# Mutating a minibinder against a 2Fe-2S ferredoxin-type protein

The target was a 2Fe-2S ferredoxin-type domain-containing protein from Alteromonadales.

Target sequence: MTKITFIEANGKHKTVEAENGLSLMVAAMENNITGIPAICNGCCSCGTCLVEFSREDLALTSTKYFGEEQVLEKLKNSNSKSRLACQVIVSDKLANSRVQVI

Starting binder: NKFPIAKEILVPPDGQMIIVDENGNLMMFPGGVKNFSAFMKVVIRKASKEELEDIRKSLEYMLKNLDSYPGMSEEFRRELRRVLKELLELVKNR

Folding the sequences together gives this model.
Amino acid sequence: MTKITFIEANGKHKTVEAENGLSLMVAAMENNITGIPAICNGCCSCGTCLVEFSREDLALTSTKYFGEEQVLEKLKNSNSKSRLACQVIVSDKLANSRVQVI
Amino acid sequence: NKFPIAKEILVPPDGQMIIVDENGNLMMFPGGVKNFSAFMKVVIRKASKEELEDIRKSLEYMLKNLDSYPGMSEEFRRELRRVLKELLELVKNR
Repeated sequence: MTKITFIEANGKHKTVEAENGLSLMVAAMENNITGIPAICNGCCSCGTCLVEFSREDLALTSTKYFGEEQVLEKLKNSNSKSRLACQVIVSDKLANSRVQVI
Repeated sequence: NKFPIAKEILVPPDGQMIIVDENGNLMMFPGGVKNFSAFMKVVIRKASKEELEDIRKSLEYMLKNLDSYPGMSEEFRRELRRVLKELLELVKNR
């Protein structure tokens, strides 16, 4: 289990225990994090799970798969610190990371 | 059908599980069967009655065709079969 803090769009902080090896999206869904809807039933190509890390925390995240980069490039709200929550794997490296929900 | 049908399941050497639906869309599960199972359990718990029927159809399709997906190790196939049966029981008991 790894402690991760989600920052919802309204500024509310929610710290959760996330299971290692599962995606950040599963952790968010299990903990009812506002703003990470599974509209596409977890489909990585829809882009509804956009989150942002600090540059420091971003360096600790798992490597992007090629499909993720294409989806991110199409999103107006994405930037160089953006990830899709469905593609980020929780690990001990992410302990105490802060995840901004977009 | 709101929930995709798994026309292909790809298992790259890194242990990911990738579902390709009937339209060519990808659902990628870094972490493999474990991540797929955890995701589906949340989806089943939150699904509407109509969504549960679509989920059931998708899971049954995968189970029925499990021996036909190419490139899947016997170990991966066995674990996915166990998970698919578990998920279908959860749908039934919902």

Every structure and outcome here was predicted by a model, and none was measured in an experiment.

## Step 1: F3→A and L26→M

With F3→A and L26→M, the binder was predicted to bind about as well as the starting design, which remained the incumbent. The binder's loop residue F3 had rested against target N41, and alanine lost that contact at no evident cost. On the binder's third strand, methionine only grazed target C43 and C44, much as leucine had.

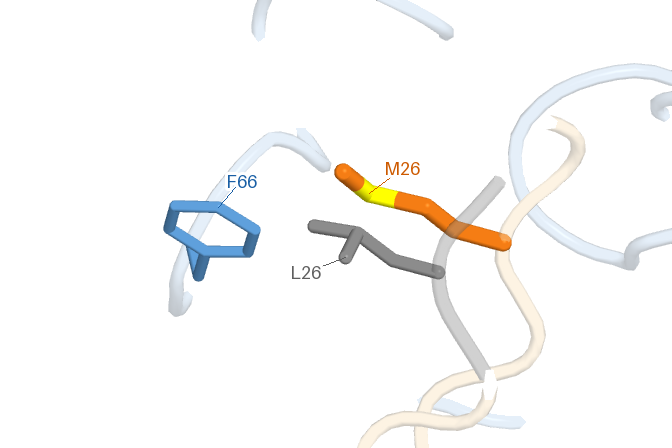
L26→M with target F66, showing the old side chain in gray, the new one in orange and the target in blue. Here and below, any dashes link polar atoms that lie close in one sampled model; a bond that most other predictions lack is treated as absent in the text.

## Step 2: F3→Q and M28→F

The binding outlook for F3→Q with M28→F was likely neutral, and neither was kept. M28, on the binder's third strand, had sat against target C44 and Q87. Phenylalanine retained both, reached target G67 and made a backbone hydrogen bond to Q87, while binder Q3 only brushed target N41. There seemed to be room for a ring at position 28.

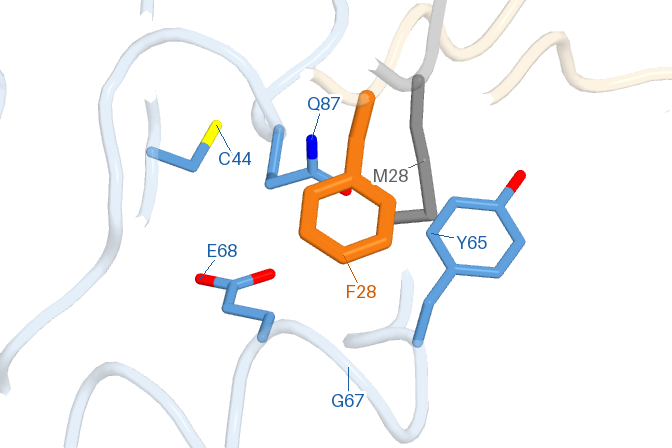
M28→F among target C44, Y65, G67, E68 and Q87.

## Step 3: P30→W and N35→T

Carrying P30→W and N35→T, the binder was predicted to bind far less readily, so the incumbent stayed. P30, on its third strand, had nestled against target Q87 and I89. N35, on its first helix, had touched target L22 and hydrogen-bonded to the backbone of S23. The mutant could not be placed reliably on the target, leaving no new contacts to show which change hurt.

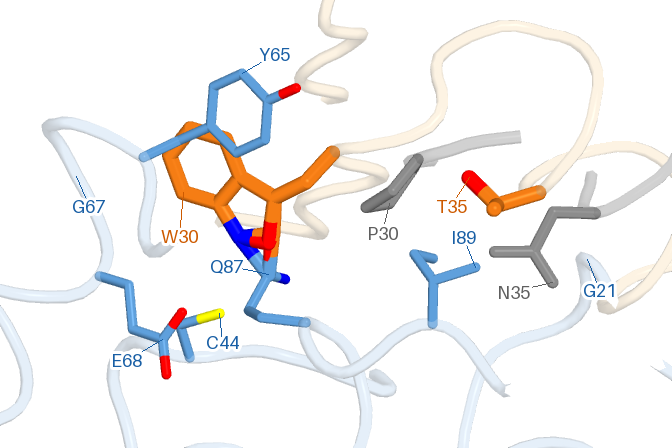
P30→W and N35→T, with target residues including G21, Y65, Q87 and I89.

## Step 4: P30→L and N35→K

The P30→L, N35→K mutant looked like a long step backward in the model and was discarded. Again, no trustworthy binding arrangement emerged. Leucine lacks proline's backbone constraint, and lysine cannot mimic asparagine's short amide, so either the fit against target Q87 and I89 or the bond to target S23 may have suffered.

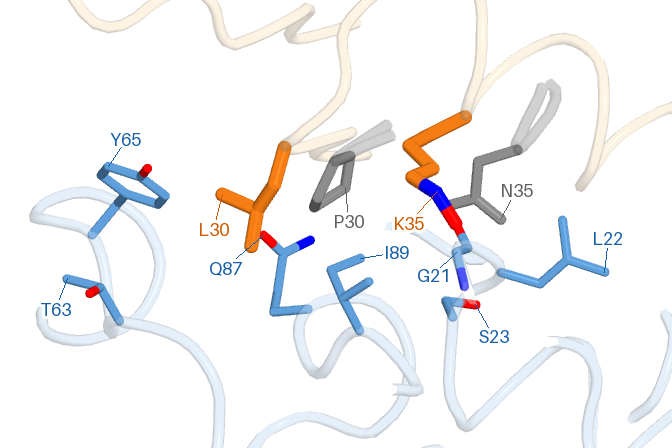
P30→L and N35→K, with target residues including L22, S23, Q87 and I89.

## Step 5: F3→S and L26→M

When F3→S and L26→M were tried, binding held steady, per the model, and the incumbent stood. Serine gave up the contact with target N41, and methionine skimmed target G42, C43 and C44. As in step 1, the ring at binder position 3 appeared dispensable.

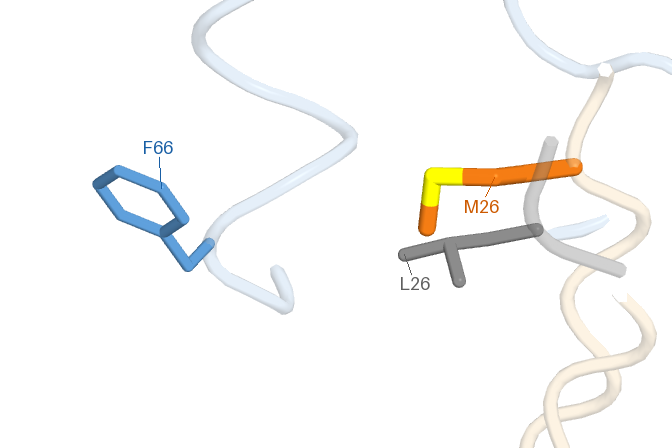
L26→M, shown with target F66.

## Step 6: L26→V and K34→G

With L26→V and K34→G, the binder was expected to bind about equally well, and the pair was not adopted. Where leucine had made only glancing contact, V26 formed a backbone-to-backbone hydrogen bond with target C44. Glycine on the binder's first helix lost lysine's contact with target L22, while binder P4 picked up target N41. These shifts may have cancelled, or each may have mattered little.

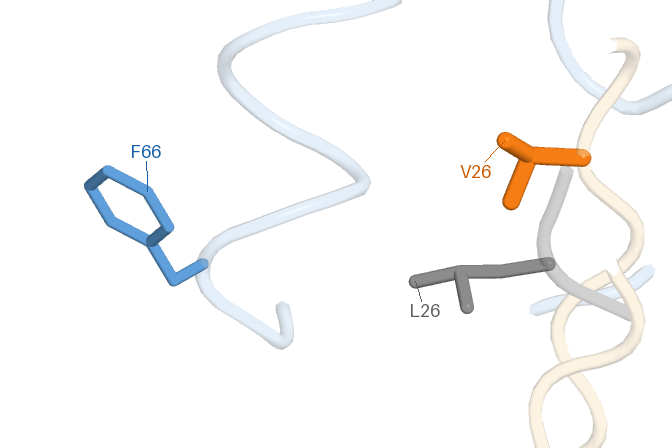
L26→V, shown with target F66.

## Step 7: K2→H and M28→Q

The predicted outlook for K2→H with M28→Q was neutral, leaving the incumbent in place. Binder position 2 stayed at the fringe of target N41. Q28 still leaned on target C44 and met Q87 through a backbone hydrogen bond, and binder N35 settled against target S23. Glutamine is close to methionine in length, which may explain why a polar residue was tolerated.

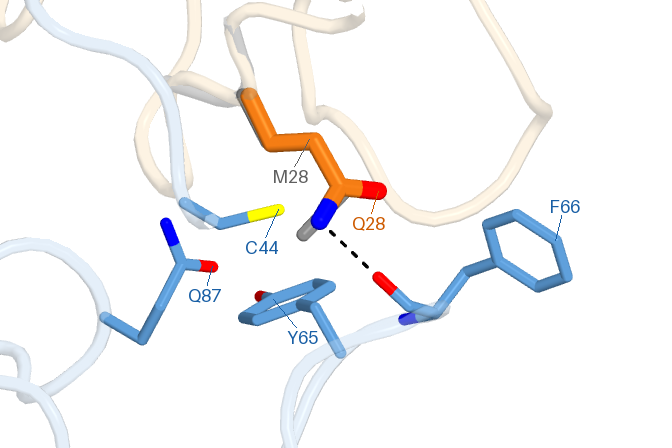
M28→Q among target C44, Y65, F66 and Q87.

## Step 8: P30→F and V42→M

Given P30→F and V42→M, the binder bound less readily in the model, and both were dropped. F30 kept target Q87 and I89 and added Y65. M42, on the binder's first helix, met target M29 and E30 just as valine had, and binder M27 gained target N41. The contacts did not explain the decline, a reminder that touching more of the target need not help.

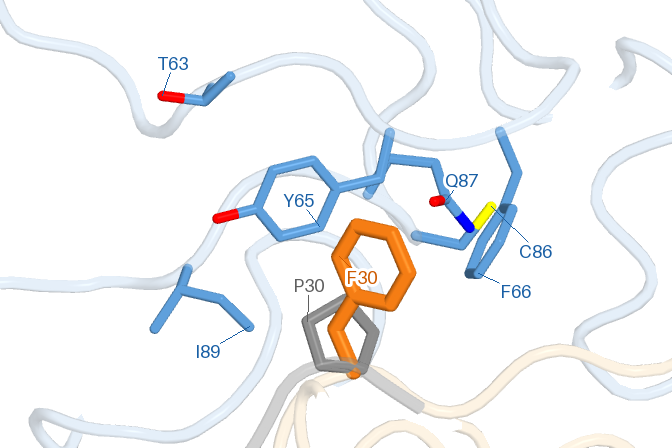
P30→F, with target residues including Y65, C86, Q87 and I89.

## Step 9: F3→Y and F39→L

Honestly, the F3→Y, F39→L mutant looked like a wash in the prediction, and it was not kept. F39, on the binder's first helix, had lain against target M25, M29 and G42. Leucine held the methionines and traded G42 for V26 and N41, while binder A38 also reached V26. Binder Y3 made no lasting contact. The target's greasy methionine patch apparently accepted an aliphatic side chain as well as an aromatic one.

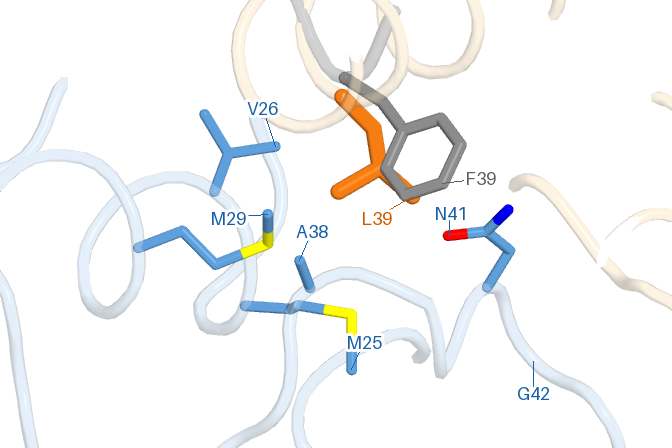
F39→L, with target residues including M25, V26, M29, N41 and G42.

## Step 10: N35→Q and S68→N

When N35→Q and S68→N were tried, predicted binding dropped, so the incumbent stayed. Glutamine lost asparagine's hold on target L22 and the S23 backbone, bonding instead to the backbone of target C86. Position 68, on the binder's second helix, had no stable target contact in either form. That made position 35 the likelier cause, since an extra methylene can carry an amide past its partner.

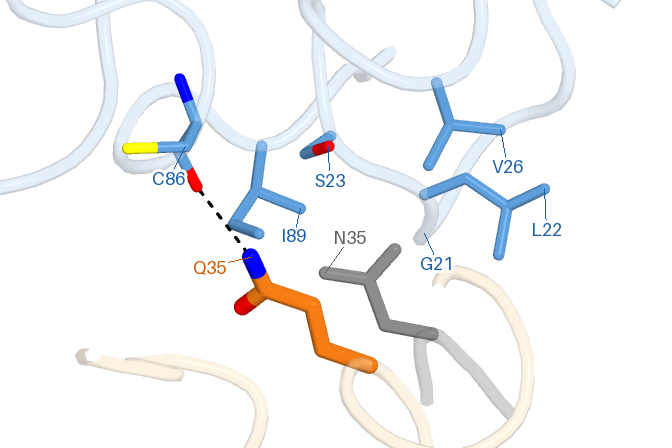
N35→Q, with target residues including L22, S23 and C86.

## Step 11: L26→T and P30→H

With L26→T and P30→H, the binder was predicted to bind about equally well, and neither was carried forward. T26 lightly touched the target from G42 to S45. H30 kept target Q87 and I89, added Y65 and hydrogen-bonded to Q87. Size alone therefore could not explain the earlier setbacks involving position 30. Histidine's polar bond may have compensated, or the accompanying mutations may have caused those losses.

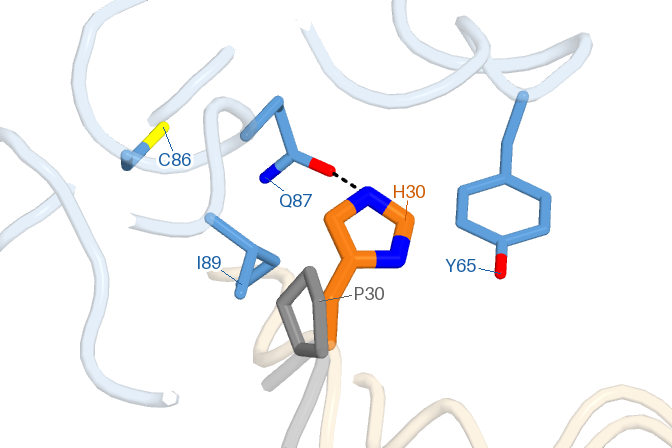
P30→H among target Y65, C86, Q87 and I89.

## Step 12: N1→S and P12→M

The computed outlook for N1→S with P12→M was positive, and this design became the incumbent. P12, on the binder's first strand, had not engaged the target, but methionine reached target F66. Binder Q16 also gained a hydrogen bond to the F66 backbone. Position 1 stayed out of the interface, so the gain plausibly came from laying a flexible, hydrophobic side chain against an aromatic residue.

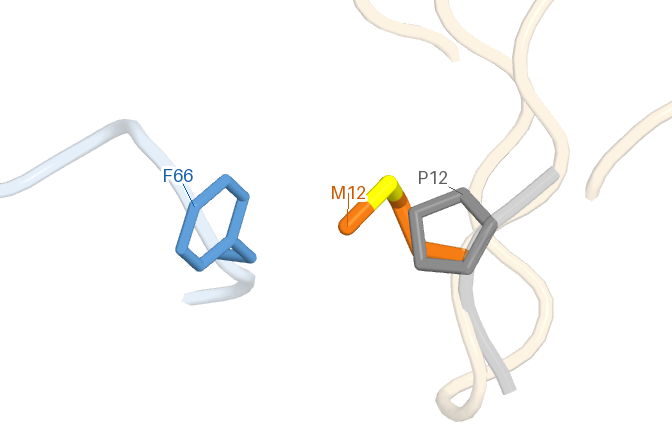
P12→M beside target F66, with the old binder laid onto the new pose.

## Step 13: Q16→N and V43→A

Carrying Q16→N and V43→A, the binder was predicted to bind more readily and took over as incumbent. On the second strand, N16 preserved glutamine's contact with target Y65 and its hydrogen bonds to Q87 and the F66 backbone. On the first helix, A43 only grazed target M29, like valine before it. Binder A38 gained target V26, while binder F39 lost target N41. The shorter side chains may have allowed a snugger fit, but neither was tested alone.

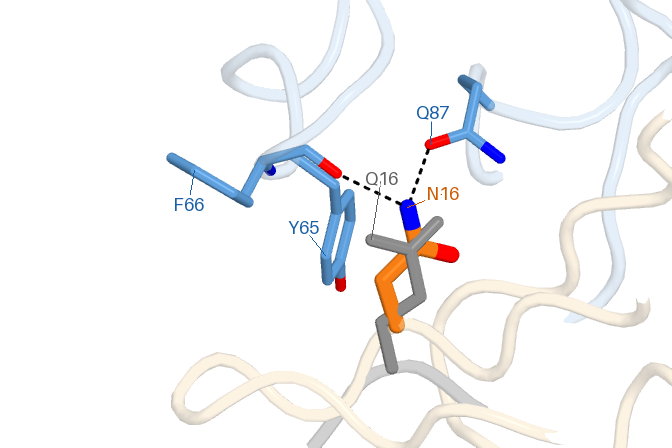
Q16→N with target Y65, F66 and Q87.

## Step 14: N16→Q and M28→R

The N16→Q, M28→R mutant looked like a major step backward in the model and was rejected. M28 had been tucked against target C44, G67, V71 and Q87, with a backbone hydrogen bond to Q87. Arginine gave these up for target Y65. Binder position 16 lost its hydrogen bonds, M12 lost target F66, and D14 lost target Y65 and F66. Because glutamine had served at position 16 in earlier incumbents, the likelier culprit was a long, charged arginine in a partly nonpolar site.

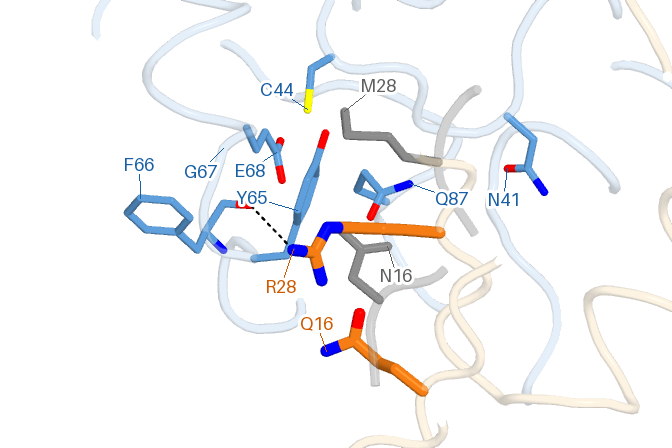
M28→R and N16→Q, with target residues including C44, Y65, F66, G67 and Q87.

## Step 15: P30→W and A38→I

When P30→W and A38→I were tried, binding fell sharply, per the model, and the incumbent stood. Binder P30 had fitted against target Y65, C86, Q87 and I89, and binder A38 against target L22 and V26. The mutant had no dependable placement. Both designs containing W30 ended this way, suggesting that tryptophan fitted poorly, although isoleucine could also have crowded the helix contact.

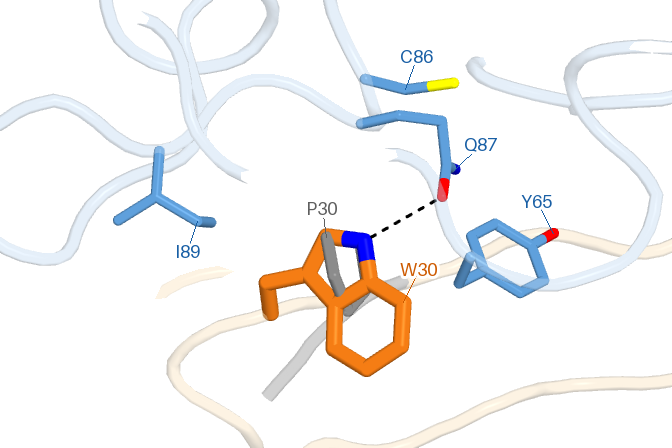
P30→W among target Y65, C86, Q87 and I89.

## Step 16: N16→F and N35→Q

With N16→F and N35→Q, the binder was predicted to bind far worse, and the pair was discarded. The model could not settle on a complex. Phenylalanine has no amide to reproduce N16's hydrogen bonds with target F66 and Q87. Binder N35 had bonded to the backbone of target G21 and S23, and glutamine there had already accompanied a decline in step 10. Both polar anchors may have been disrupted at once.

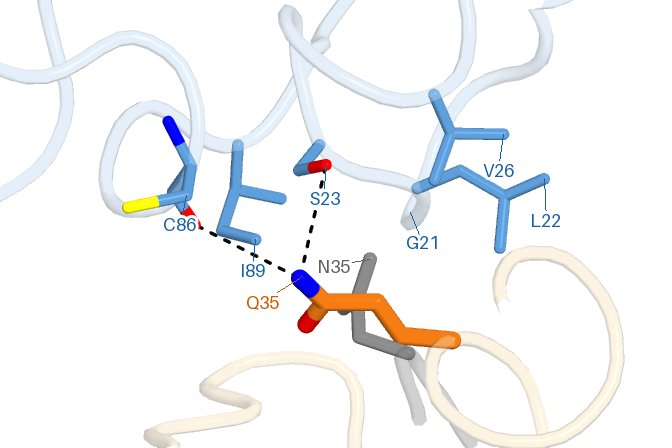
N35→Q, with target residues including G21, L22, S23 and C86.

## Step 17: G31→E and V33→P

The predicted outlook for G31→E with V33→P was positive, and both joined the incumbent. In a binder loop, E31 brushed target G21 and Y65, where glycine had made no consistent contact. Position 33, at the start of the first helix, stayed clear of the target. The contacts explained little here. Replacing a flexible glycine and starting a helix with proline may have steadied the turn between binder P30 and N35.

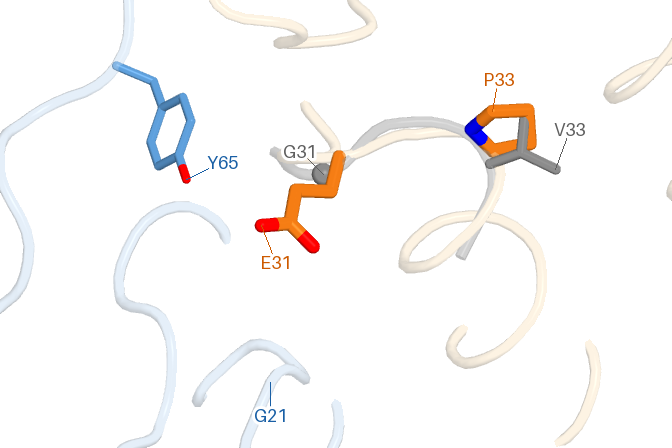
G31→E and V33→P with target G21 and Y65.

## The design with N1→S, P12→M, Q16→N, G31→E, V33→P and V43→A

The best design overall combined the mutations from steps 12, 13 and 17. It was predicted to bind far better than the start, with a confidently modelled interface.

Final binder: SKFPIAKEILVMPDGNMIIVDENGNLMMFPEGPKNFSAFMKVAIRKASKEELEDIRKSLEYMLKNLDSYPGMSEEFRRELRRVLKELLELVKNR

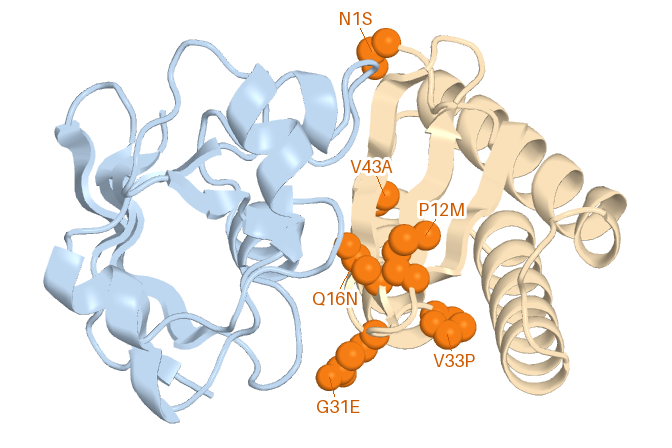
The final complex, with the target in pale blue, the binder in pale orange and the side chains that differ from the start as orange spheres.

## What this target wants from a binder

The predictions favored binder strands that engaged target Y65, F66 and Q87. That meant a hydrophobic methionine at position 12 against F66, with D14 and a short amide at 16 hydrogen-bonding to the F66 backbone. Position 28 accepted uncharged methionine, phenylalanine or glutamine. Proline suited position 30, against target Y65, C86, Q87 and I89, and histidine was tolerated. Position 26 bonded to target C44 and S45 through its backbone, which may be why several side chains served there.

On the binder's first helix, the predictions favored asparagine at 35 for the backbone of target S23, a small alanine at 38 against target L22 and V26, and phenylalanine or leucine at 39 against target M25 and M29. Binder V42 covered target M29 and E30. Nearby, binder R45 formed a salt bridge with E30 and binder K46 hydrogen-bonded to target M29, E30 and N32, though neither was varied. Glutamate at 31 and proline at 33 were favored as a pair, while position 3 seemed to matter little.

The predictions disfavored designs that replaced N35 or carried arginine at 28, phenylalanine at 16, a large hydrophobic residue at 30, or bulkier residues at 38 or 42. Every mutation came with a partner, so these warnings are inferences, best supported where they recurred, at positions 30 and 35.